The target is a Chitinimonas protein containing an antitoxin Xre/MbcA/ParS toxin-binding domain.

Target sequence: MDESNHEEALTLPLLAYAAKVLGSEDKARAWLESHNAVLGGKPVDVAAGVDGESRVRAVLLKIEHGMSV

Starting antibody Fv (VH and VL, numbered sequentially along each chain): VH: EVKLVESGGGLVKPGGSLKLSCAASGFTFSDYDMSWVRQSPEKRLEWVAEVHESGKYTYYPDTVTGRFTISRDNAKNILYLEMSSLRSEDTAMYYCTRDLIQLGVPVALEYWGQGTLVTVSA VL: DILLTQSPASLSASVGETVTITCRASENVKKRLAWYQQKQGKSPQLLVYNADNLAEGVPSRFSGSGSDTQFSLKINTLQPEDFGTYYCQHTKGDVRTFGGGTKLEIK

Predicted starting complex, target first:
């Protein structure tokens, strides 16, 4: 993993990081607003909860570097 | 049983328009992103449109942007493709497809209909 | 757009042989690559997603491998029903593209 990319996963605003990972702002908004089974809700709603943003970022990191079921 | 049935294909002159429909059944339609894929007479496959499960977000390649519009009616379980300014290179079999989603991301086209033929000829 | 180059364009093989088809991407697509099989007169069917995950119902003689820009589909012990055309597709970003296809014919 590139050190620069790992730092962006921790420091970019969530929408910007999602757009980087998913390929566009529209893809990011669609993803954030759709029910996500791994998170148990919409990422935008999960991110507002306790520890929620870190959980959402962890899923984005998994998408960025390798997807498995 | 997932079932996707396309209709609305036919013969049209260059510059004309057509609207394709895809009737979906056997799954909860509003839970899935949907796509259209076409196959040319030379058997090349081209993805030409995708719509988010909500209907709010759509995506197109440059080859059809501005000419094709994907939409969906989640109450009727129908996917649409409106095509305008048709060209001879748009001649193809048009397939309705359902996306496979993992971690909220489309990763493949899981189910395909049988297709509807569009022929653009003078 | 990301260009996918499949090779070979066509391939002749006998039942029982093992074959490998390749797909090269013009940019890094990570593992966002799928494989499809199309038999004569039929719609394409999903074989592999995420480079190496078999779709449901696909026989274990099929396997996908690779990442980033270099991918392969391997078919062990070819069966008569395996002849047809194989396509790769990436799903990175807004636009998805297919490879040009590899036609697998009976020798």

All structures and binding effects here are computed and would need experimental confirmation.

## Variant 1

Would you estimate that VH Tyr59 to Arg strengthens, weakens or preserves binding?

It weakens binding, by this prediction, so the parent stays. In CDR-H2, the tyrosine lies against target Asp26 and Lys27 and hydrogen-bonds to the Asp26 backbone. Arginine bonds to target Ser24 instead, but brings positive charge close to Lys27. That repulsion and the lost Asp26 contacts probably outweigh the gains.

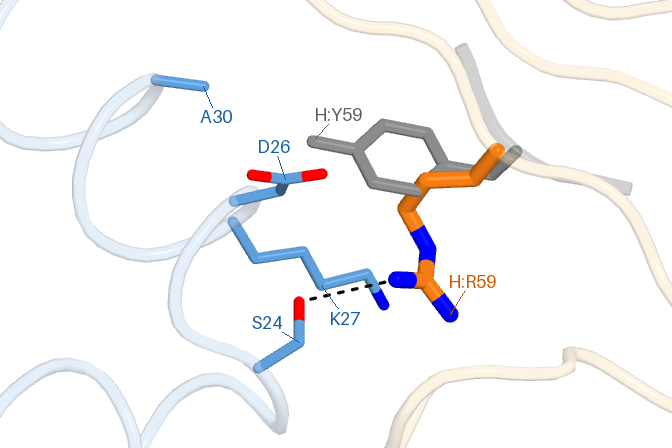
VH Tyr59 (gray) to Arg (orange), with target Ser24, Asp26, Lys27 and Ala30 in blue. In every panel, a dashed line is a polar contact in that particular model; some don't hold up in repeat predictions, and the text doesn't count them.

## Variant 2

What do VH Glu53 to Gln, VH Ala108 to Gly and VL Asn53 to Arg do to affinity?

They raise predicted affinity, and all three enter the parent. VH Gln53 settles against target Ser34, and VL Arg53 against target Val69, where their predecessors only grazed. VH position 108 makes no lasting contact either way. Closer packing may help, but no single replacement can take the credit.

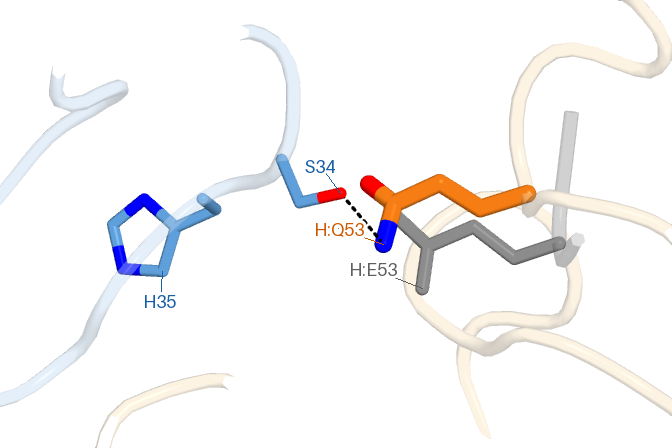
VH Glu53 to Gln, with target Ser34 and His35.

## Variant 3

What do VH Lys56 to Tyr, Tyr57 to Phe and Val105 to Leu do to binding?

They weaken modelled binding and are dropped. Target Glu33 loses both its salt bridge to VH Lys56 and its hydrogen bond to VH Tyr57, whose hydroxyl phenylalanine lacks. In CDR-H3, position 105 trades target Ile63 and Met67 for Leu22. Either region could account for the decline.

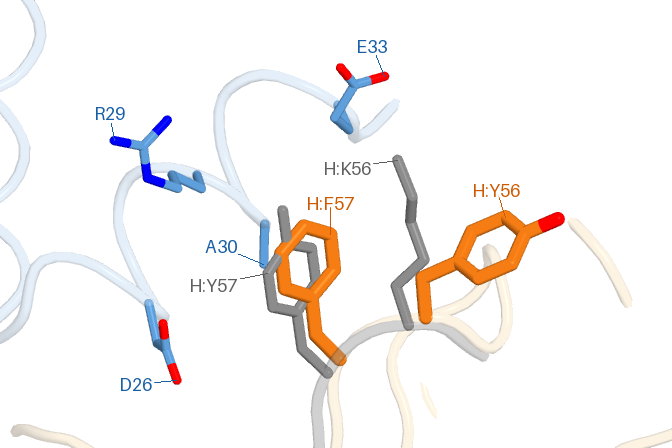
VH Tyr57 to Phe and Lys56 to Tyr, with target Asp26, Arg29, Ala30 and Glu33.

## Variant 4

Does the VH Leu103 to Pro variant hold onto the target as well as the parent?

No, it is predicted to hold on far less well and is discarded. This CDR-H3 leucine nestles among target Val38, Val59, Ile63 and Met67, while its backbone hydrogen-bonds to target Trp31 and Asn36. Proline merely brushes Trp31. Its ring restricts the backbone and removes the amide hydrogen, which plausibly disrupts both kinds of contact.

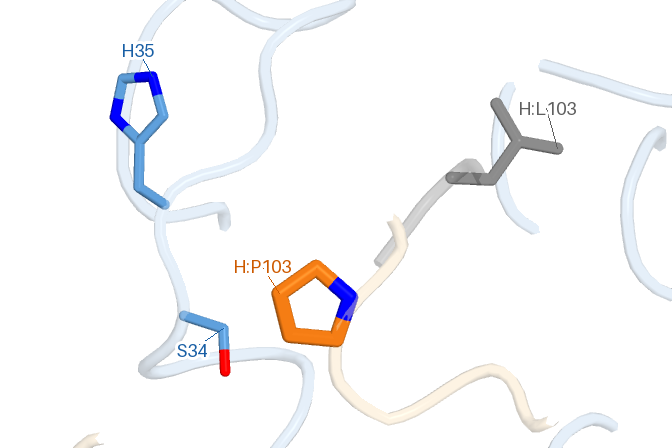
VH Leu103 to Pro, with the parent overlaid on the new pose, near target Ser34 and His35.

## Variant 5

Is binding diminished in the VL Asp94 to Asn variant?

No, computed binding is about the same, and the parent stays. The CDR-L3 aspartate rests against target Lys27, whereas asparagine hydrogen-bonds to target Ser24. Negative charge seems dispensable here.

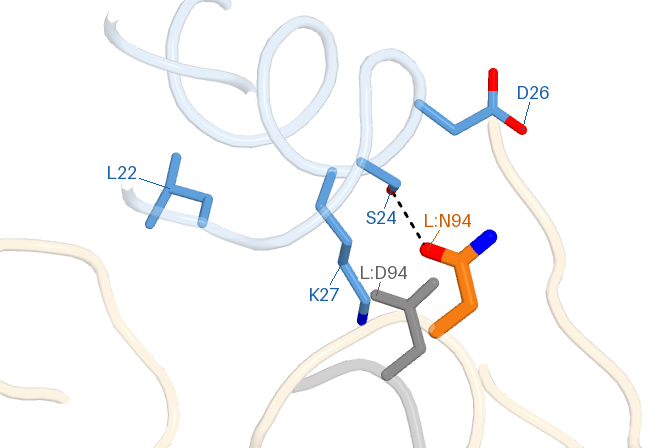
VL Asp94 to Asn, with target Leu22, Ser24, Asp26 and Lys27.

## Variant 6

What is your best estimate for VH Leu103 to Tyr, VH Val105 to Leu and VL Asp94 to Gly: stronger, weaker or unchanged binding?

Weaker, by this prediction, so none is kept. VH Tyr103 retains the backbone bonds and reaches target Lys62 and Val69, but both VH positions lose target Met67. VL Gly94 scarcely reaches target Lys27. Poorer packing around the methionine may matter, though the replacements' effects cannot be separated.

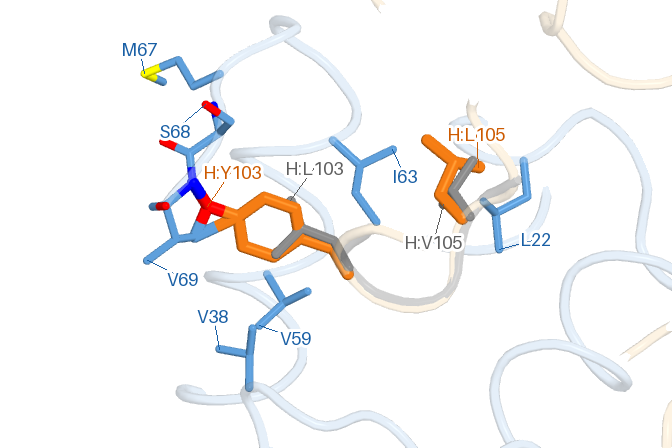
VH Leu103 to Tyr and Val105 to Leu, with target Val38, Val59, Ile63, Met67 and Val69.

## Variant 7

What does VH Tyr57 to Arg do to affinity?

Nothing meaningful; predicted affinity holds steady, and tyrosine stays. Arginine keeps the packing against target Arg29 and Ala30 and forms salt bridges with target Asp26 and Glu33. However, VH Lys56 loses its own bridge to Glu33, so gains and losses may cancel.

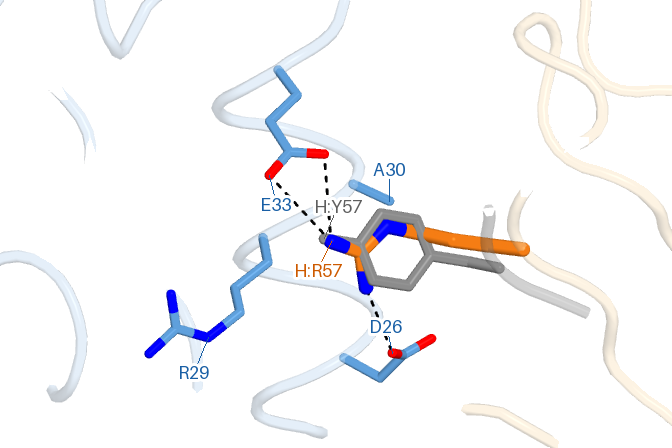
VH Tyr57 to Arg, with target Asp26, Arg29, Ala30 and Glu33.

## Variant 8

What happens to binding with VH Lys56 to Asn, Leu103 to Asp and Gly104 to Ala?

It weakens in the model, and the parent stands. VH Asp103 keeps the backbone bonds but loses target Val38, Val59 and Met67, a nonpolar patch that probably disfavors a carboxylate. The salt bridge from VH position 56 also disappears, so aspartate cannot be blamed alone. VH Ala104 only skims the target.

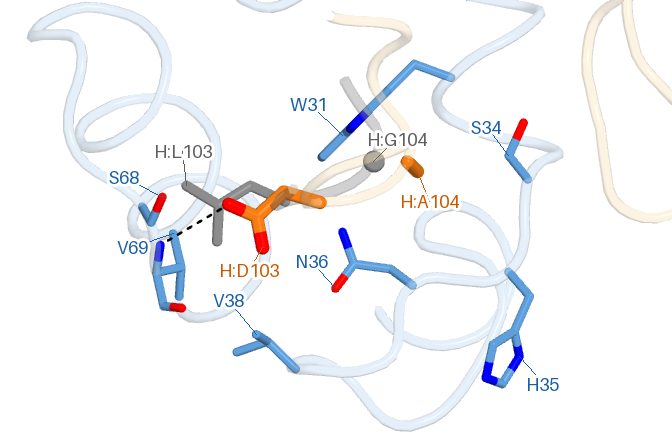
VH Leu103 to Asp and Gly104 to Ala, with target Trp31, Asn36, Val38 and Val69.

## Variant 9

With VH Lys56 to His, VH Gly104 to Tyr and VL Asn50 to Trp, does the antibody hold on as well as before?

No, its predicted hold is far weaker, and all three are dropped. The tyrosine gains target Asn36 and Ala37, and the tryptophan target Ile63 and Gly66. Yet VH Leu103 loses its backbone bond to Asn36, and the bridge to target Glu33 breaks. Bulk at VH position 104 may displace the neighboring backbone.

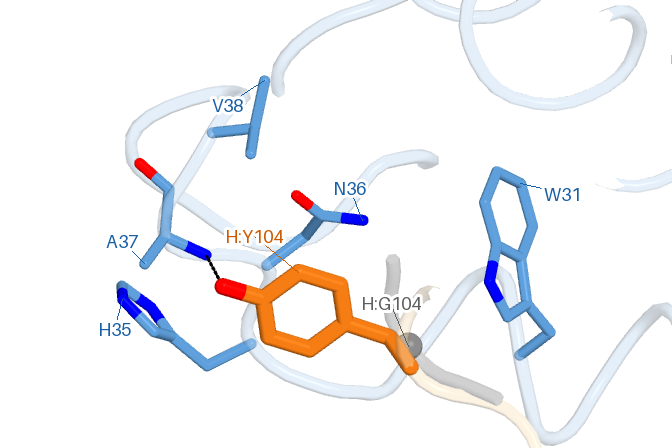
VH Gly104 to Tyr, with target Trp31, His35, Asn36, Ala37 and Val38.

## Variant 10

Does VL Arg53 to Leu diminish binding?

No, predicted binding is essentially undiminished, and the parent stays. This CDR-L2 position loses its contact with target Val69, suggesting that the contact contributes little.

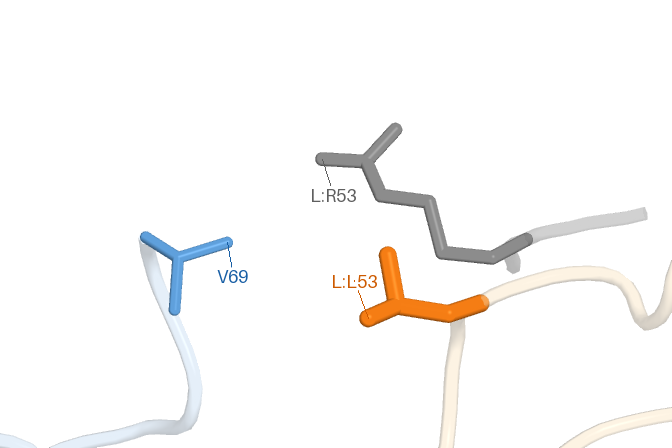
VL Arg53 to Leu, with target Val69.

## Variant 11

Would you expect VH His52 to Asn to strengthen, weaken or preserve binding?

It strengthens binding, by this estimate, and joins the parent. The CDR-H2 histidine touches target Ala30 and Glu33 and hydrogen-bonds to target Ser34 and the Ala30 backbone. The smaller asparagine keeps only the packing against Ala30, so the contacts do not explain the gain.

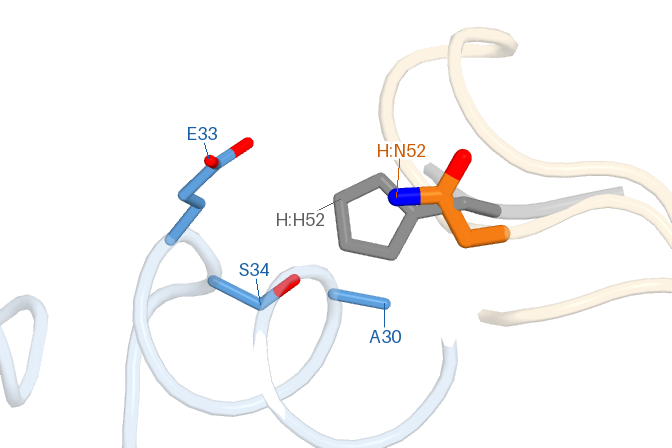
VH His52 to Asn, with target Ala30, Glu33 and Ser34.

## Variant 12

How does VH Gln102 to Asn affect affinity?

Computed affinity hardly moves, so glutamine stays. Unlike the glutamine, asparagine makes a steady contact, with target Ser68, which also gains a hydrogen bond from VL Arg53. Meanwhile VH Leu103 loses target Val38, perhaps offsetting these additions.

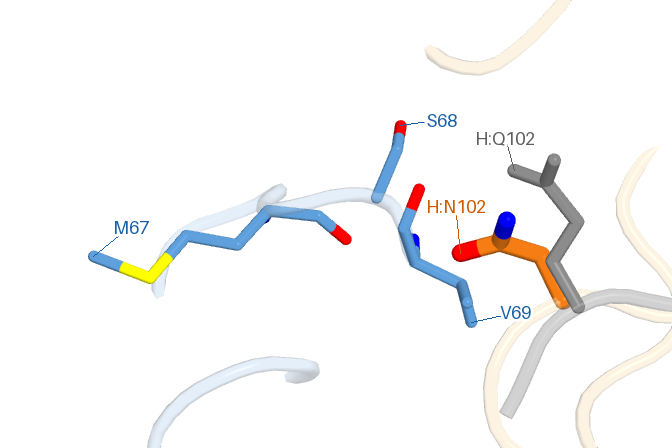
VH Gln102 to Asn, with target Met67, Ser68 and Val69.

## Variant 13

What do VH Glu50 to Arg, VL Lys31 to His and VL Arg32 to Tyr do to binding?

They greatly weaken predicted binding and are discarded. In the parent, VH Glu50 forms a salt bridge with target Lys27, and VL Arg32 hydrogen-bonds to the backbone of target Val21. Charge reversal beside Lys27 is a plausible cause, but it is not tested alone, and the variant cannot be placed reliably on the target.

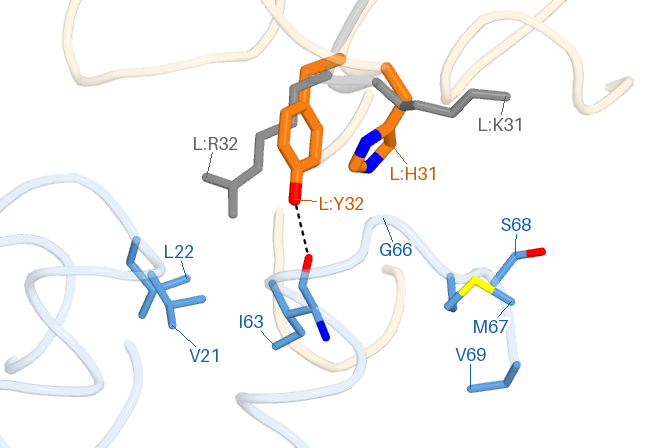
VL Arg32 to Tyr and Lys31 to His, with target Val21, Leu22, Ile63, Gly66 and Met67.

## Variant 14

Does the VL Lys30 to Ser variant hold on as well as the parent?

Yes, about as well in the model, and the parent stays. This CDR-L1 lysine only grazes target Glu64, so losing that contact apparently costs little.

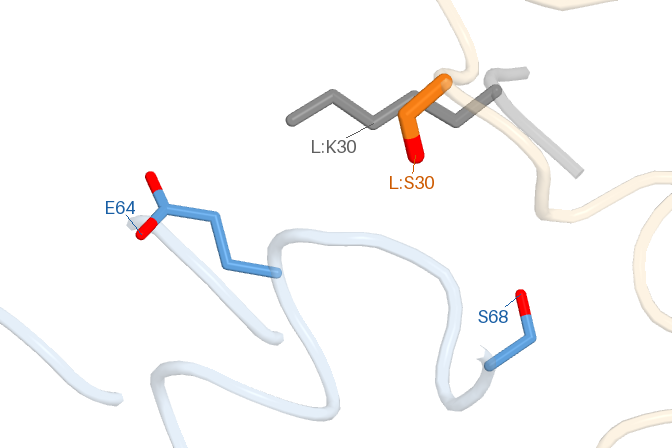
VL Lys30 to Ser, with target Glu64 and Ser68.

## Variant 15

Is binding diminished in the VL Lys92 to Phe variant?

No; predicted binding is enhanced, and the replacement is kept. The CDR-L3 lysine has no stable target partner, whereas phenylalanine lies against target Leu22 and Gly23. Neighboring VL Gly93 gains a backbone-to-backbone hydrogen bond with Leu22. The ring probably covers nonpolar surface and helps seat the loop.

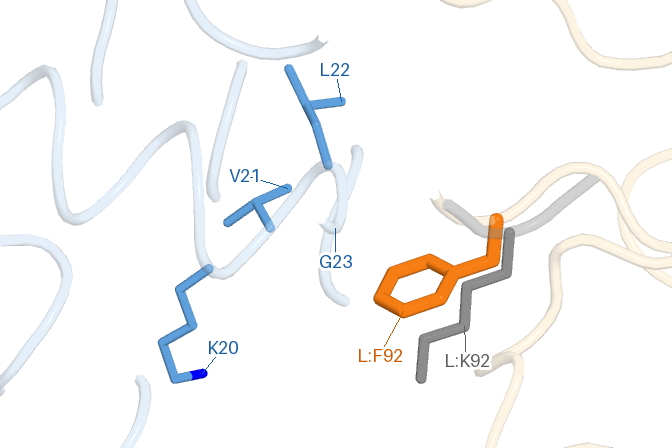
VL Lys92 to Phe, with target Lys20, Val21, Leu22 and Gly23.

## Variant 16

Would you estimate that VH Gln53 to Pro, VH Tyr57 to Asp and VL Asp94 to Arg strengthen, weaken or preserve binding?

They preserve it, by this prediction, and the parent stays. CDR-H2 gives up contacts with target Asp26, Arg29 and Glu33, including the VH Lys56 salt bridge. New bridges from VL Arg94 to target Asp26 and from VL Lys30 to target Glu64 may compensate.

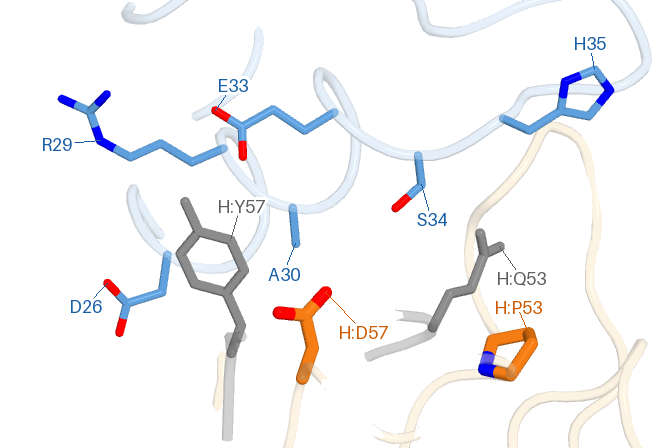
VH Tyr57 to Asp and Gln53 to Pro, with target Asp26, Arg29, Ala30, Glu33 and Ser34.

## What the predictions favor

The best design carries VH His52 to Asn, Glu53 to Gln and Ala108 to Gly, plus VL Asn53 to Arg and Lys92 to Phe. It is predicted to bind far better than the starting antibody, with a confidently modelled interface.

Final sequence: VH: EVKLVESGGGLVKPGGSLKLSCAASGFTFSDYDMSWVRQSPEKRLEWVAEVNQSGKYTYYPDTVTGRFTISRDNAKNILYLEMSSLRSEDTAMYYCTRDLIQLGVPVGLEYWGQGTLVTVSA VL: DILLTQSPASLSASVGETVTITCRASENVKKRLAWYQQKQGKSPQLLVYNADRLAEGVPSRFSGSGSDTQFSLKINTLQPEDFGTYYCQHTFGDVRTFGGGTKLEIK

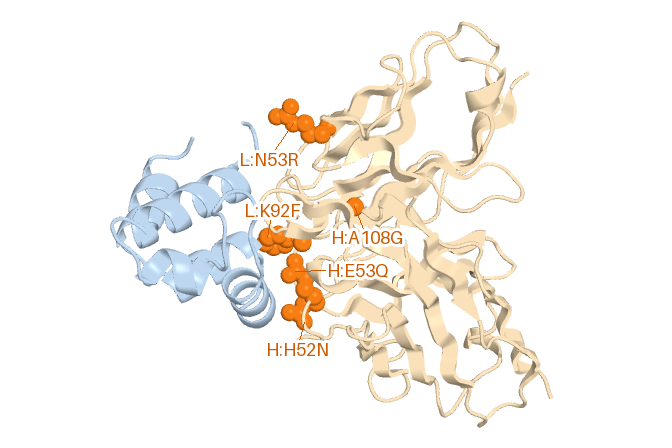
The final complex, with the target pale blue, the antibody pale orange and the changed side chains as orange spheres.

The predictions favor a nonpolar CDR-H3 core. VH Leu103 covers the target patch around Val38, Val59, Ile63 and Met67, supported by VH Val105 and Val107, while its backbone bonds to target Trp31 and Asn36. An aromatic ring at VL position 92 extends the packing over target Leu22 and Gly23.

In CDR-H2, they favor acidic VH Glu50 and aromatic VH Tyr59 beside target Lys27, and a compact asparagine at VH position 52. VH Lys56 and Tyr57 engage target Glu33, although those contacts appear exchangeable for other salt bridges. VL positions 30, 53 and 94 and VH position 102 tolerate the single replacements tried.

The predictions argue against proline at VH position 103 and arginine at VH position 59. With less certainty, because the evidence comes from combined replacements, they also disfavor aspartate or tyrosine at VH position 103, larger side chains at VH positions 104 and 105, and positive charge at VH position 50.